# Mutating a nanobody against a Lactobacillus zinc metalloproteinase

Target, a Lactobacillus zinc metalloproteinase (possibly one domain of it): MKTTKLMVIAGLSVSLMGLSNLSSTTASAASVKTIQKVQTKAVLQKVSTHYNSKAKSLHISGLATQGNKVVVKYGTKKLATTNINAKHEFDTKVKFTGYKTISLYAVNKANKRVTPIVKLTANRYAAPTPTVEKSHRTSKAINYDLTTAKNKGTLVFYYQGKKFYSQKVKSTKTRISFTQDQLKGKKGNFTVRYFQTSKKASPAVKAPIVKVGSVTQIFY

Starting nanobody, numbered sequentially along the chain: QVQLVESGGGLVQAGGSLRLSCTASGYTDGIHAMAWYRQAPGKERELVAAIKESGRTKYADSVKGRFTISRDNTKNTVSLQMDSLKPEDTAVYYCNAKALTDDDPILEDFWGQGTQVTVSS

A model of the two together, with the target as the first chain:
């Protein structure tokens, strides 16, 4: 009746009968073997990052199909190792101060690399650097024309390492002006950083405090 | 420390072409952007063209359509193809690179020594 034919057809039909609960797990027996065969390839998958500005740390998570631990490197230096759980998940938080490439790979119990290296360049975990396109100064004010990659986020000006001014970005092109009273004898440079949600602040670019009447074109 | 070496300058007749090249040495990664500036006698140094690590480019209005900047990220080399040259293009051309130093998130500028381009009529 149903047991013998369904068991033979169930090599095919078991995957079909699984469709009612989970779309990917409802695959046929051949599809299940294909999924298992793909999962035995040693890779890191679904690697995501979230930067916490208050903690100054990068949360890194993902899947590792094989291996015992994930190694996290910053440039050439090892920052962390973290265990891969029974669900093939890894999750870690790392601290660093620069913008070097982060490398991730899984190792086995003998500490031999078993996956390709996943490289996270700074553009994955940090806001892109803003451009100071132009600065010019009249007797009344200094003006900066800036470009950002996105029409949201925040631009922050610093003087001698201290926050001086902050403005939300509403356009990819932003003009920011400081009056003579705000400048009050300041010389040298501001530095400018761009902030985006869940990203490390951009590298800083210099914004020269030019002389009255001067125009300086500056590229990051 | 980044060191920049320019080549390809010289004397050329109006309407001619030159190709400038600049290679960053002593540092093979972490260069964020490269650019060409120029300075004619009695004038301020001005941007000619820039290229970011992403490949995005910017040109001065005076050179758009005539000059092309390109970058080989594997060699940290930037080139400037200069076509349809005019006498007003006569200047010292400087290579510029922006890169991070070890201890500070501030991008610093590095400059080459410059190469003379002279366009005769």
């Amino acid at each position: 009746m149903k047991t013998t034919k369904l068991m033979v057809i169930a090599g095919l039909s078991v995957s079909l009968m699984g469709l009612s609960n989970l779309s990917s797990t409802t695959a046929s027996a051949a599809s299940v073997k294909t999924i298992q065969k793909v999962q035995t390839k040693a890779v890191l998958q679904k690697v995501s990052t979230h930067y916490n500005s208050k903690a100054k740390s990068l949360h890194i998570s993902g899947l590792a199909t094989q291996g015992n631990k994930v190694v996290v490197k910053y440039g050439t230096k090892k920052l962390a190792t973290t265990n891969i759980n029974a669900k093939h998940e890894f999750d870690t938080k790392v601290k660093f101060t620069g913008y070097k490439t982060i490398s991730l790979y899984a190792v086995n119990k003998a500490n031999k690399r078993v996956t390709p290296i996943v490289k996270l360049t700074a553009n994955r975990y940090a806001a892109p650097t803003p451009t100071v396109e132009k600065s010019h100064r009249t007797s009344k004010a200094i003006n900066y024309d800036l470009t950002t990659a996105k029409n949201k986020g925040t631009l922050v000006f610093y003087y001698q390492g201290k926050k001086f001014y902050s403005q939300k970005v509403k356009s990819t092109k932003t003009r920011i002006s400081f009056t003579q009273d705000q400048l009050k004898g300041k010389k040298g440079n501001f530095t400018v950083r761009y902030f985006q949600t869940s990203k490390k602040a951009s590298p800083a670019v210099k914004a020269p405090i030019v002389k009255v009447g001067s125009v300086t074109q500056i590229f990051y | 420390q980044v060191q920049l070496v320019e080549s390809g300058g010289g004397l050329v007749q109006a309407g001619g072409s030159l190709r400038l090249s600049c290679t960053a040495s002593g540092y093979t990664d972490g260069i964020h952007a490269m650019a060409w500036y120029r300075q004619a006698p009695g004038k301020e140094r001005e941007l000619v063209a820039a290229i970011k690590e992403s490949g995005r480019t910017k040109y001065a209005d005076s050179v758009k359509g005539r000059f092309t900047i390109s970058r080989d990220n594997t060699k940290n080399t930037v080139s400037l193809q200069m076509d349809s040259l005019k006498p007003e293009d006569t200047a010292v051309y400087y290579c510029n690179a922006k890169a991070l130093t070890d201890d500070d998130p501030i991008l610093e500028d590095f400059w080459g020594q410059g190469t003379q381009v002279t366009v005769s009529s």

Nothing here is measured; every structure and outcome is a computed prediction.

## CDR3 and the surface around target Ala204

Would you expect I106D+L107D to destabilise the complex?

Yes, it is predicted to be greatly destabilised. In the binder's CDR3, Ile106 rests against target Thr191 and Lys206, while Leu107 touches target Thr129 and shares a backbone hydrogen bond with Ala204. With two aspartates, no reliable binding position emerges, perhaps because burying their charges is costly. The starting nanobody remains the template, the best design so far and the one on which mutations are made.

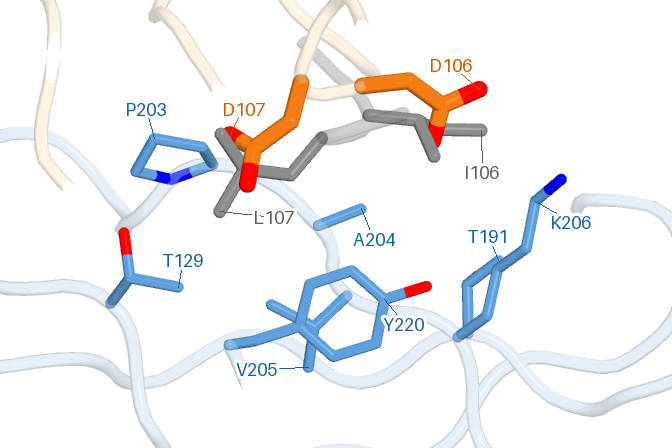
I106D+L107D, with old side chains in gray, new ones in orange and target residues, including Thr129, Ala204 and Lys206, in blue. Dashes in these pictures mark polar contacts in a single prediction; the text counts only contacts that most of the models share.

Is the effect of K52S+L107D on predicted affinity enhancing, neutral or detrimental?

Strongly detrimental. The binder's CDR2 Lys52 hydrogen-bonds to target Thr131 and lies against Tyr220. Serine has less reach, and position 107 again becomes charged. The design cannot be placed reliably on the target, and either mutation could contribute.

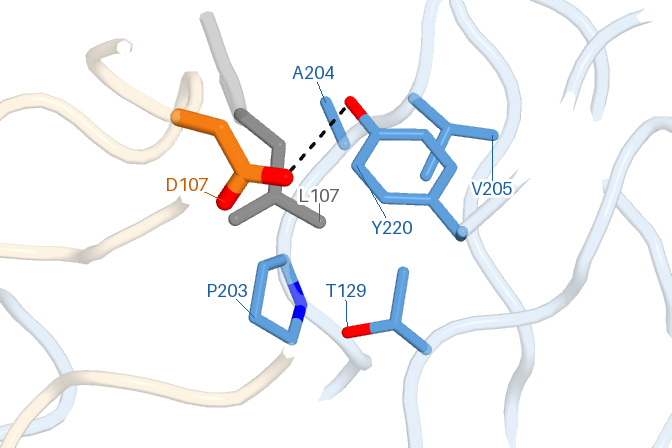
L107D near target Thr129, Pro203 and Ala204.

In the model, does L107K tighten or loosen the complex?

It loosens it greatly. Replacing the leucine beside target Thr129 and Ala204 is enough by itself to leave the binding position uncertain. Together with the aspartate designs, this suggests that the site suits a nonpolar side chain better than either charge.

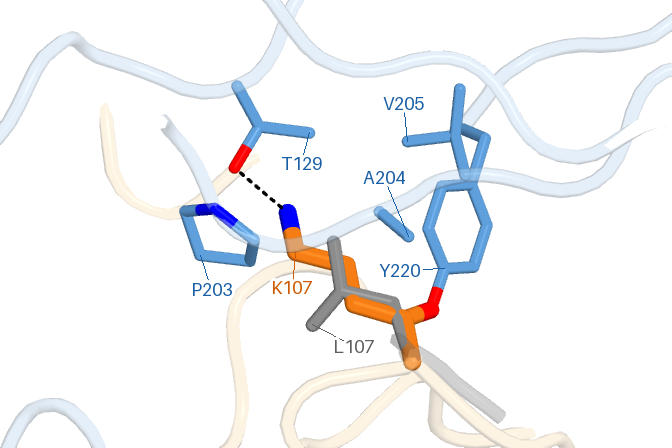
L107K near target Thr129, Ala204 and Tyr220.

Would you expect L100F+I106L to destabilise the complex?

Yes, a large loss of stability is predicted. The template's Leu100 nestles against target Tyr99 and Pro203, and its Ile106 against Thr191 and Lys206. Both replacements are hydrophobic, yet no convincing complex forms, so shape probably matters at one position or both.

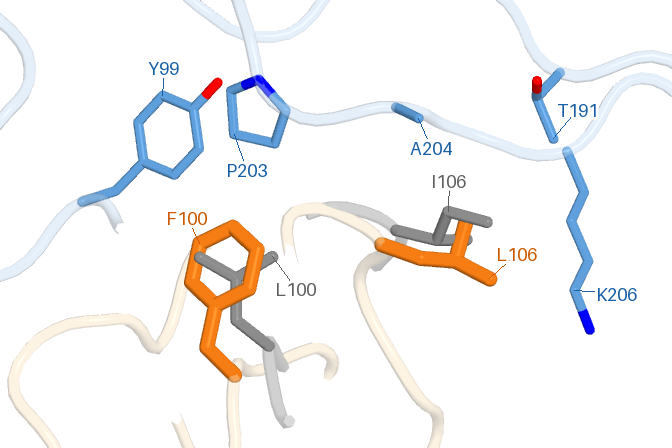
L100F+I106L beside target Tyr99, Pro203 and Lys206.

How would you classify K98D+L107A for predicted affinity: enhancing, neutral or detrimental?

Severely detrimental. The binder's Lys98 lies along target Phe219 and Tyr220. Aspartate shortens that side chain and reverses its charge, while alanine removes most of the bulk at 107. Either could explain why the design finds no dependable position.

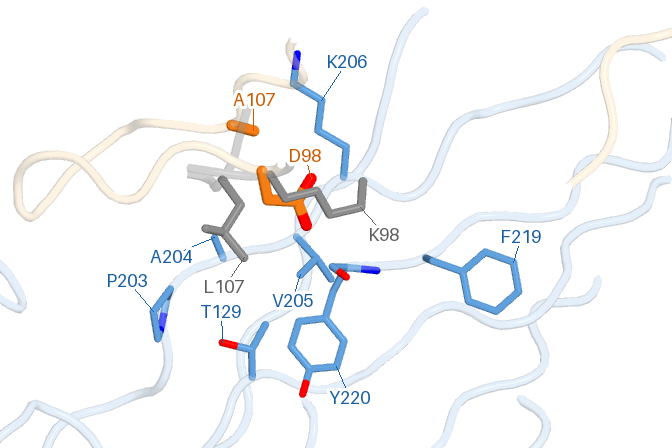
K98D+L107A overlaid on the template's pose, near target Thr129, Phe219 and Tyr220.

Does I106F+E108Q tighten or loosen the modelled complex?

It loosens it. The binder's Phe106 keeps target Thr191 but exchanges Lys206 for Ala204, and its Gln108 loses the salt bridge that glutamate makes with Lys206. New CDR2 contacts with target Phe219 and Tyr220 do not compensate. Releasing Lys206 is a plausible cause, with both mutations involved.

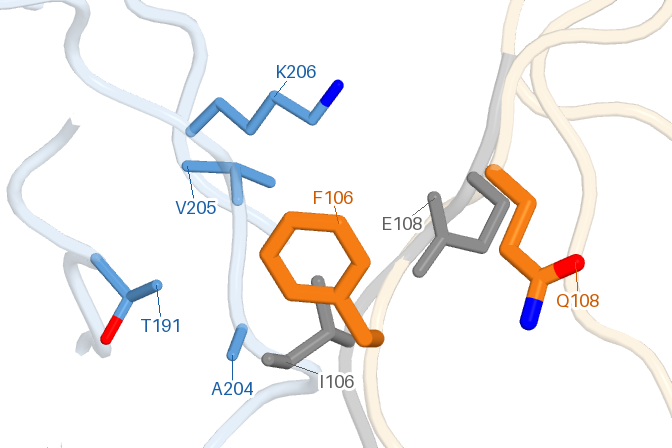
I106F+E108Q beside target Thr191, Ala204 and Lys206.

## The target's Lys100 loop and Pro203–Lys206 stretch

Would you expect D29E+L107I to destabilise the complex?

No, the complex is likely stabilised, and this design becomes the template. In CDR1, Asp29 has no lasting contact, whereas the longer Glu29 reaches target Lys100 and hydrogen-bonds to the backbone and side chain of Thr101. The binder's Ile107 keeps the backbone bond to target Ala204 and leans on Pro203 instead of Thr129. Extra reach and a different nonpolar fit may both help.

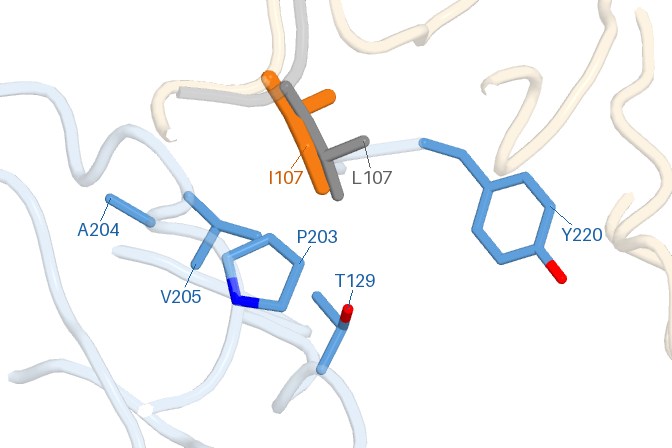
L107I among target Thr129, Pro203 and Ala204.

Is Y27A+D102Y enhancing, neutral or detrimental to computed affinity?

Detrimental. Both binder positions engage target Lys100, Tyr27 by packing and Asp102 through a salt bridge. Ala27 loses contact, and Tyr102 touches the lysine without pairing with its charge. A weaker hold on that lysine probably explains the result.

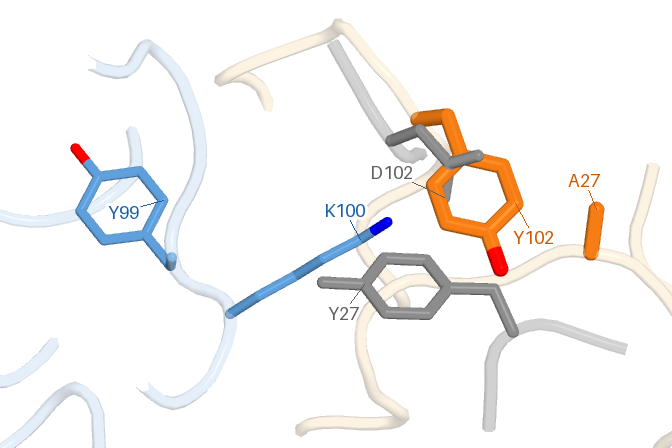
Y27A+D102Y beside target Tyr99 and Lys100.

In the model, does R56H+I106L tighten or loosen the complex?

Neither; it is about unchanged, and the template stays. The binder's CDR2 Arg56 forms a salt bridge with target Glu133 that histidine loses. Its Leu106 keeps target Lys206 and adds Ala204. The effects may be small or may cancel. Leucine seems tolerable here, which casts suspicion on L100F in the earlier pair.

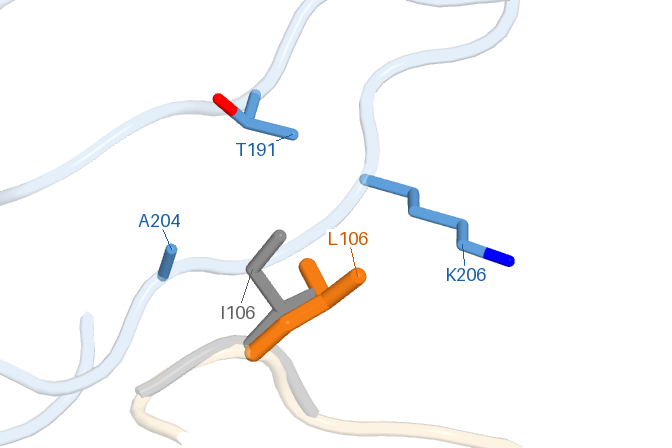
I106L near target Thr191, Ala204 and Lys206.

Would you expect I106E to destabilise the complex?

Yes, it is likely destabilised. Glutamate might seem a natural partner for target Lys206, but no salt bridge appears. It gives up isoleucine's packing and only grazes that lysine, Asn189, Thr191 and Ala204. Position 106 appears better suited to nonpolar contact, perhaps with the lysine's hydrocarbon stem.

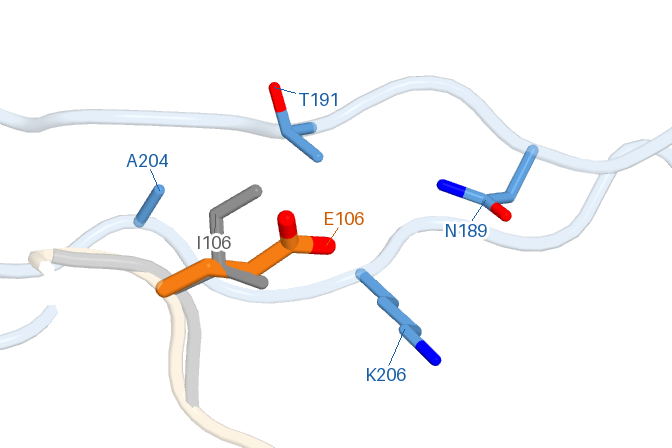
I106E near target Asn189, Thr191, Ala204 and Lys206.

For predicted affinity, is Y27W enhancing, neutral or detrimental?

Neutral, so the template keeps Tyr27. Tryptophan loses the contact with target Lys100. Elsewhere, binder Glu44 gains a salt bridge to target Lys211, and binder Lys58 a hydrogen bond to the backbone of target Glu133. Either these compensate or the tyrosine contributes little.

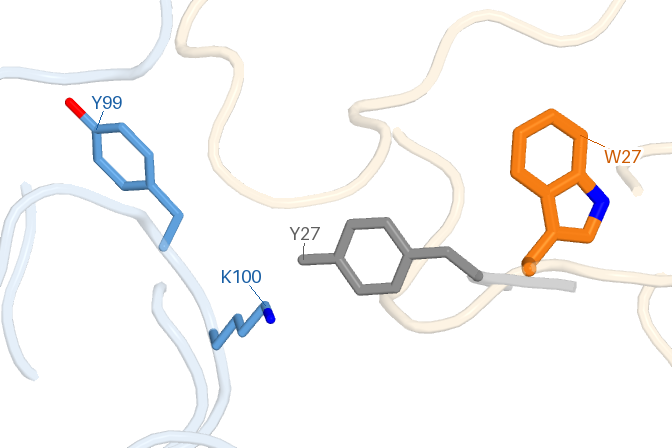
Y27W beside target Tyr99 and Lys100.

Does Y27A+L100F tighten or loosen the computed complex?

It loosens it greatly. The binder's Ala27 loses target Lys100, while its Phe100 meets target Tyr99 and Pro203 just as leucine does. These contacts do not explain so large a drop. Both designs carrying L100F fare very badly, hinting that the ring fits poorly, although neither isolates it.

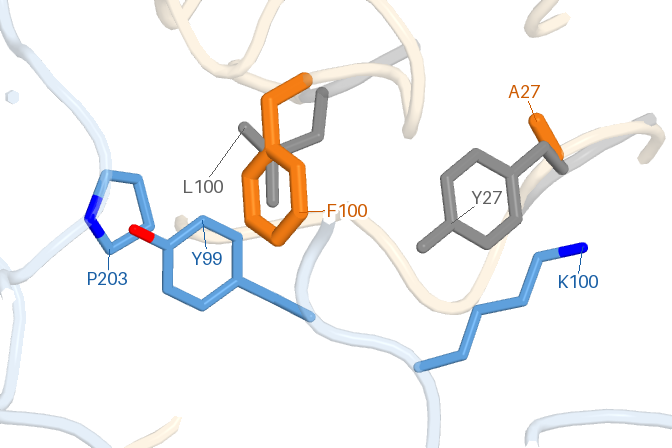
Y27A+L100F around target Tyr99, Lys100 and Pro203.

## Around target Phe219, Tyr220 and Tyr99

Would you expect K52A+K58L to destabilise the complex?

No, stability likely stays about the same, and the template is kept. Binder position 52 loses its hydrogen bond to target Thr131 and its contact with Tyr220, but retains Phe219. Position 58 trades a salt bridge with target Glu133 for packing against Gln217 and Phe219, and binder Ile107 picks up Tyr220. New packing may offset the lost polar bonds.

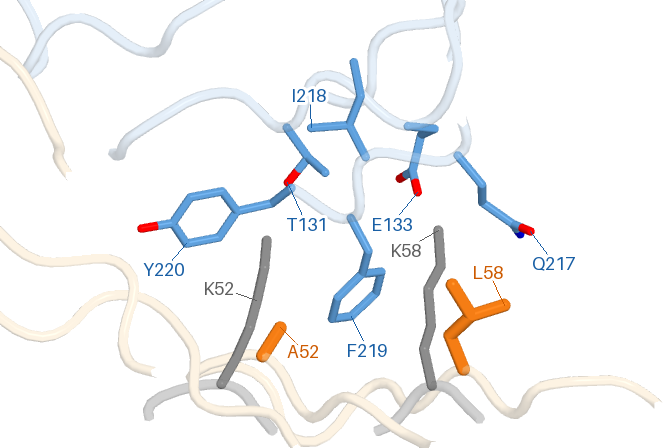
K52A+K58L near target Thr131, Glu133, Gln217 and Phe219.

Is Y27K+L100K enhancing, neutral or detrimental to modelled affinity?

Strongly detrimental. Lysines replace the binder's tyrosine beside target Lys100 and its leucine against target Tyr99 and Pro203, and no trustworthy arrangement results. Charge repulsion at the first site and lost hydrophobic fit at the second are both plausible.

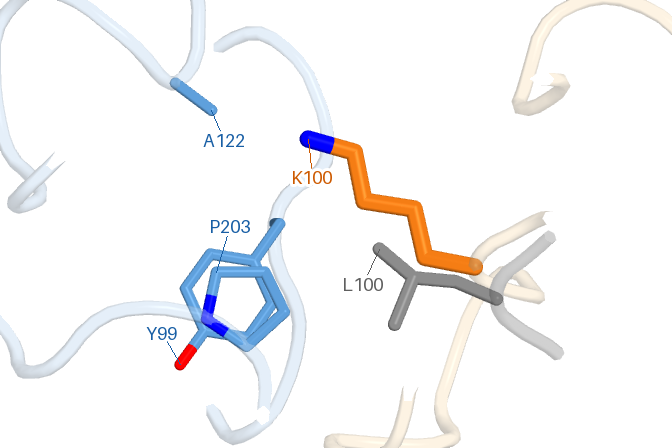
L100K near target Tyr99, Ala122 and Pro203.

In the model, does P105D tighten or loosen the complex?

It tightens it, and the mutation joins the template. Like proline, the binder's Asp105 shares a backbone hydrogen bond with target Ala204, but it also touches Tyr99 and forms a salt bridge with Arg193. Next door, binder Ile106 gains contact with Ala204, and Ile107 both packs against target Tyr220 and hydrogen-bonds to it through its own backbone. The charge pair probably helps seat CDR3.

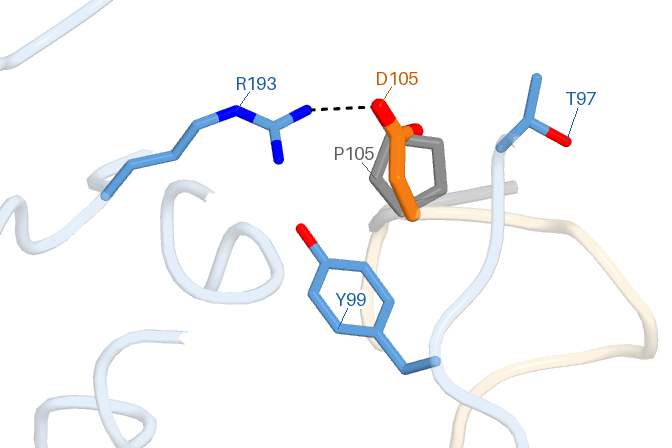
P105D beside target Thr97, Tyr99 and Arg193.

Would you expect D109E to destabilise the complex?

Yes, it is likely destabilised. Either acid at this CDR3 position touches target Tyr220, but with glutamate the newly gained contacts of binder Ile106 and Ile107 disappear. A new hydrogen bond from binder Arg56 to target Thr131 does not make up for them. The longer side chain may nudge the loop out of place.

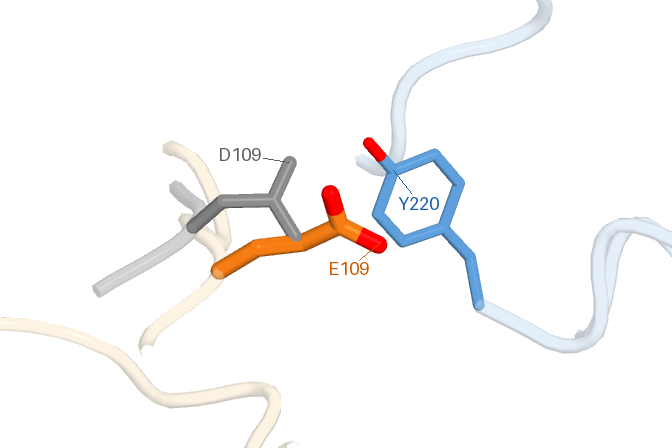
D109E beside target Tyr220.

Is the effect of K58F+D104G on predicted affinity enhancing, neutral or detrimental?

Enhancing, and both mutations are kept. In this template, Lys58 hydrogen-bonds to target Gln217 and touches Phe219; Phe58 lies against both. The binder's Asp104 has no persistent contact, and Gly104 merely brushes target Gly98 and Tyr99. Aromatic packing, a more flexible CDR3 or both may be responsible. Leu58 meets the same partners with no gain alongside K52A, so those contacts alone guarantee nothing.

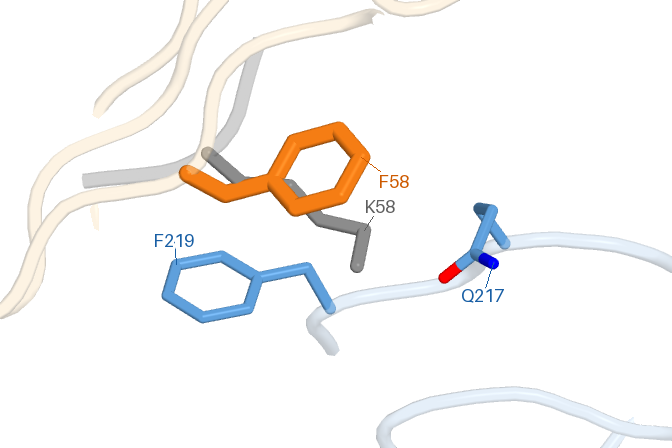
K58F against target Gln217 and Phe219.

## The whole interface

The best design carries D29E+K58F+D104G+P105D+L107I and is predicted to bind far better than the start, with a confidently modelled interface.

Its sequence: QVQLVESGGGLVQAGGSLRLSCTASGYTEGIHAMAWYRQAPGKERELVAAIKESGRTFYADSVKGRFTISRDNTKNTVSLQMDSLKPEDTAVYYCNAKALTDDGDIIEDFWGQGTQVTVSS

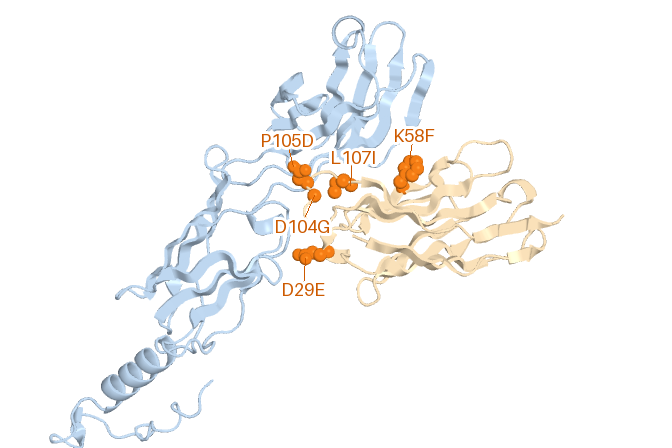
The final complex, with the target pale blue, the binder pale orange and the mutated side chains as orange spheres.

The predictions favor a CDR3 whose backbone bonds to target Ala204 from positions 105 and 107, supported by aliphatic side chains: leucine at 100 against target Tyr99 and Pro203, isoleucine or leucine at 106, and isoleucine at 107 against target Pro203 and Tyr220.

Around this core they favor well-placed acids. Binder Asp105, facing target Arg193, is the only gain traced to a single mutation. Paired mutations also support binder Glu108 by target Lys206, Asp102 by target Lys100 and Glu29 by target Thr101. CDR2 appears more forgiving, and phenylalanine at 58 beside target Phe219 is favored in combination with glycine at 104.

The predictions argue against charge at binder position 107, an acid at 106 and lengthening Asp109. Less certainly, because these changes come only in pairs, they also disfavor phenylalanine or lysine at 100, aspartate at 98 and alanine at 27 or 107.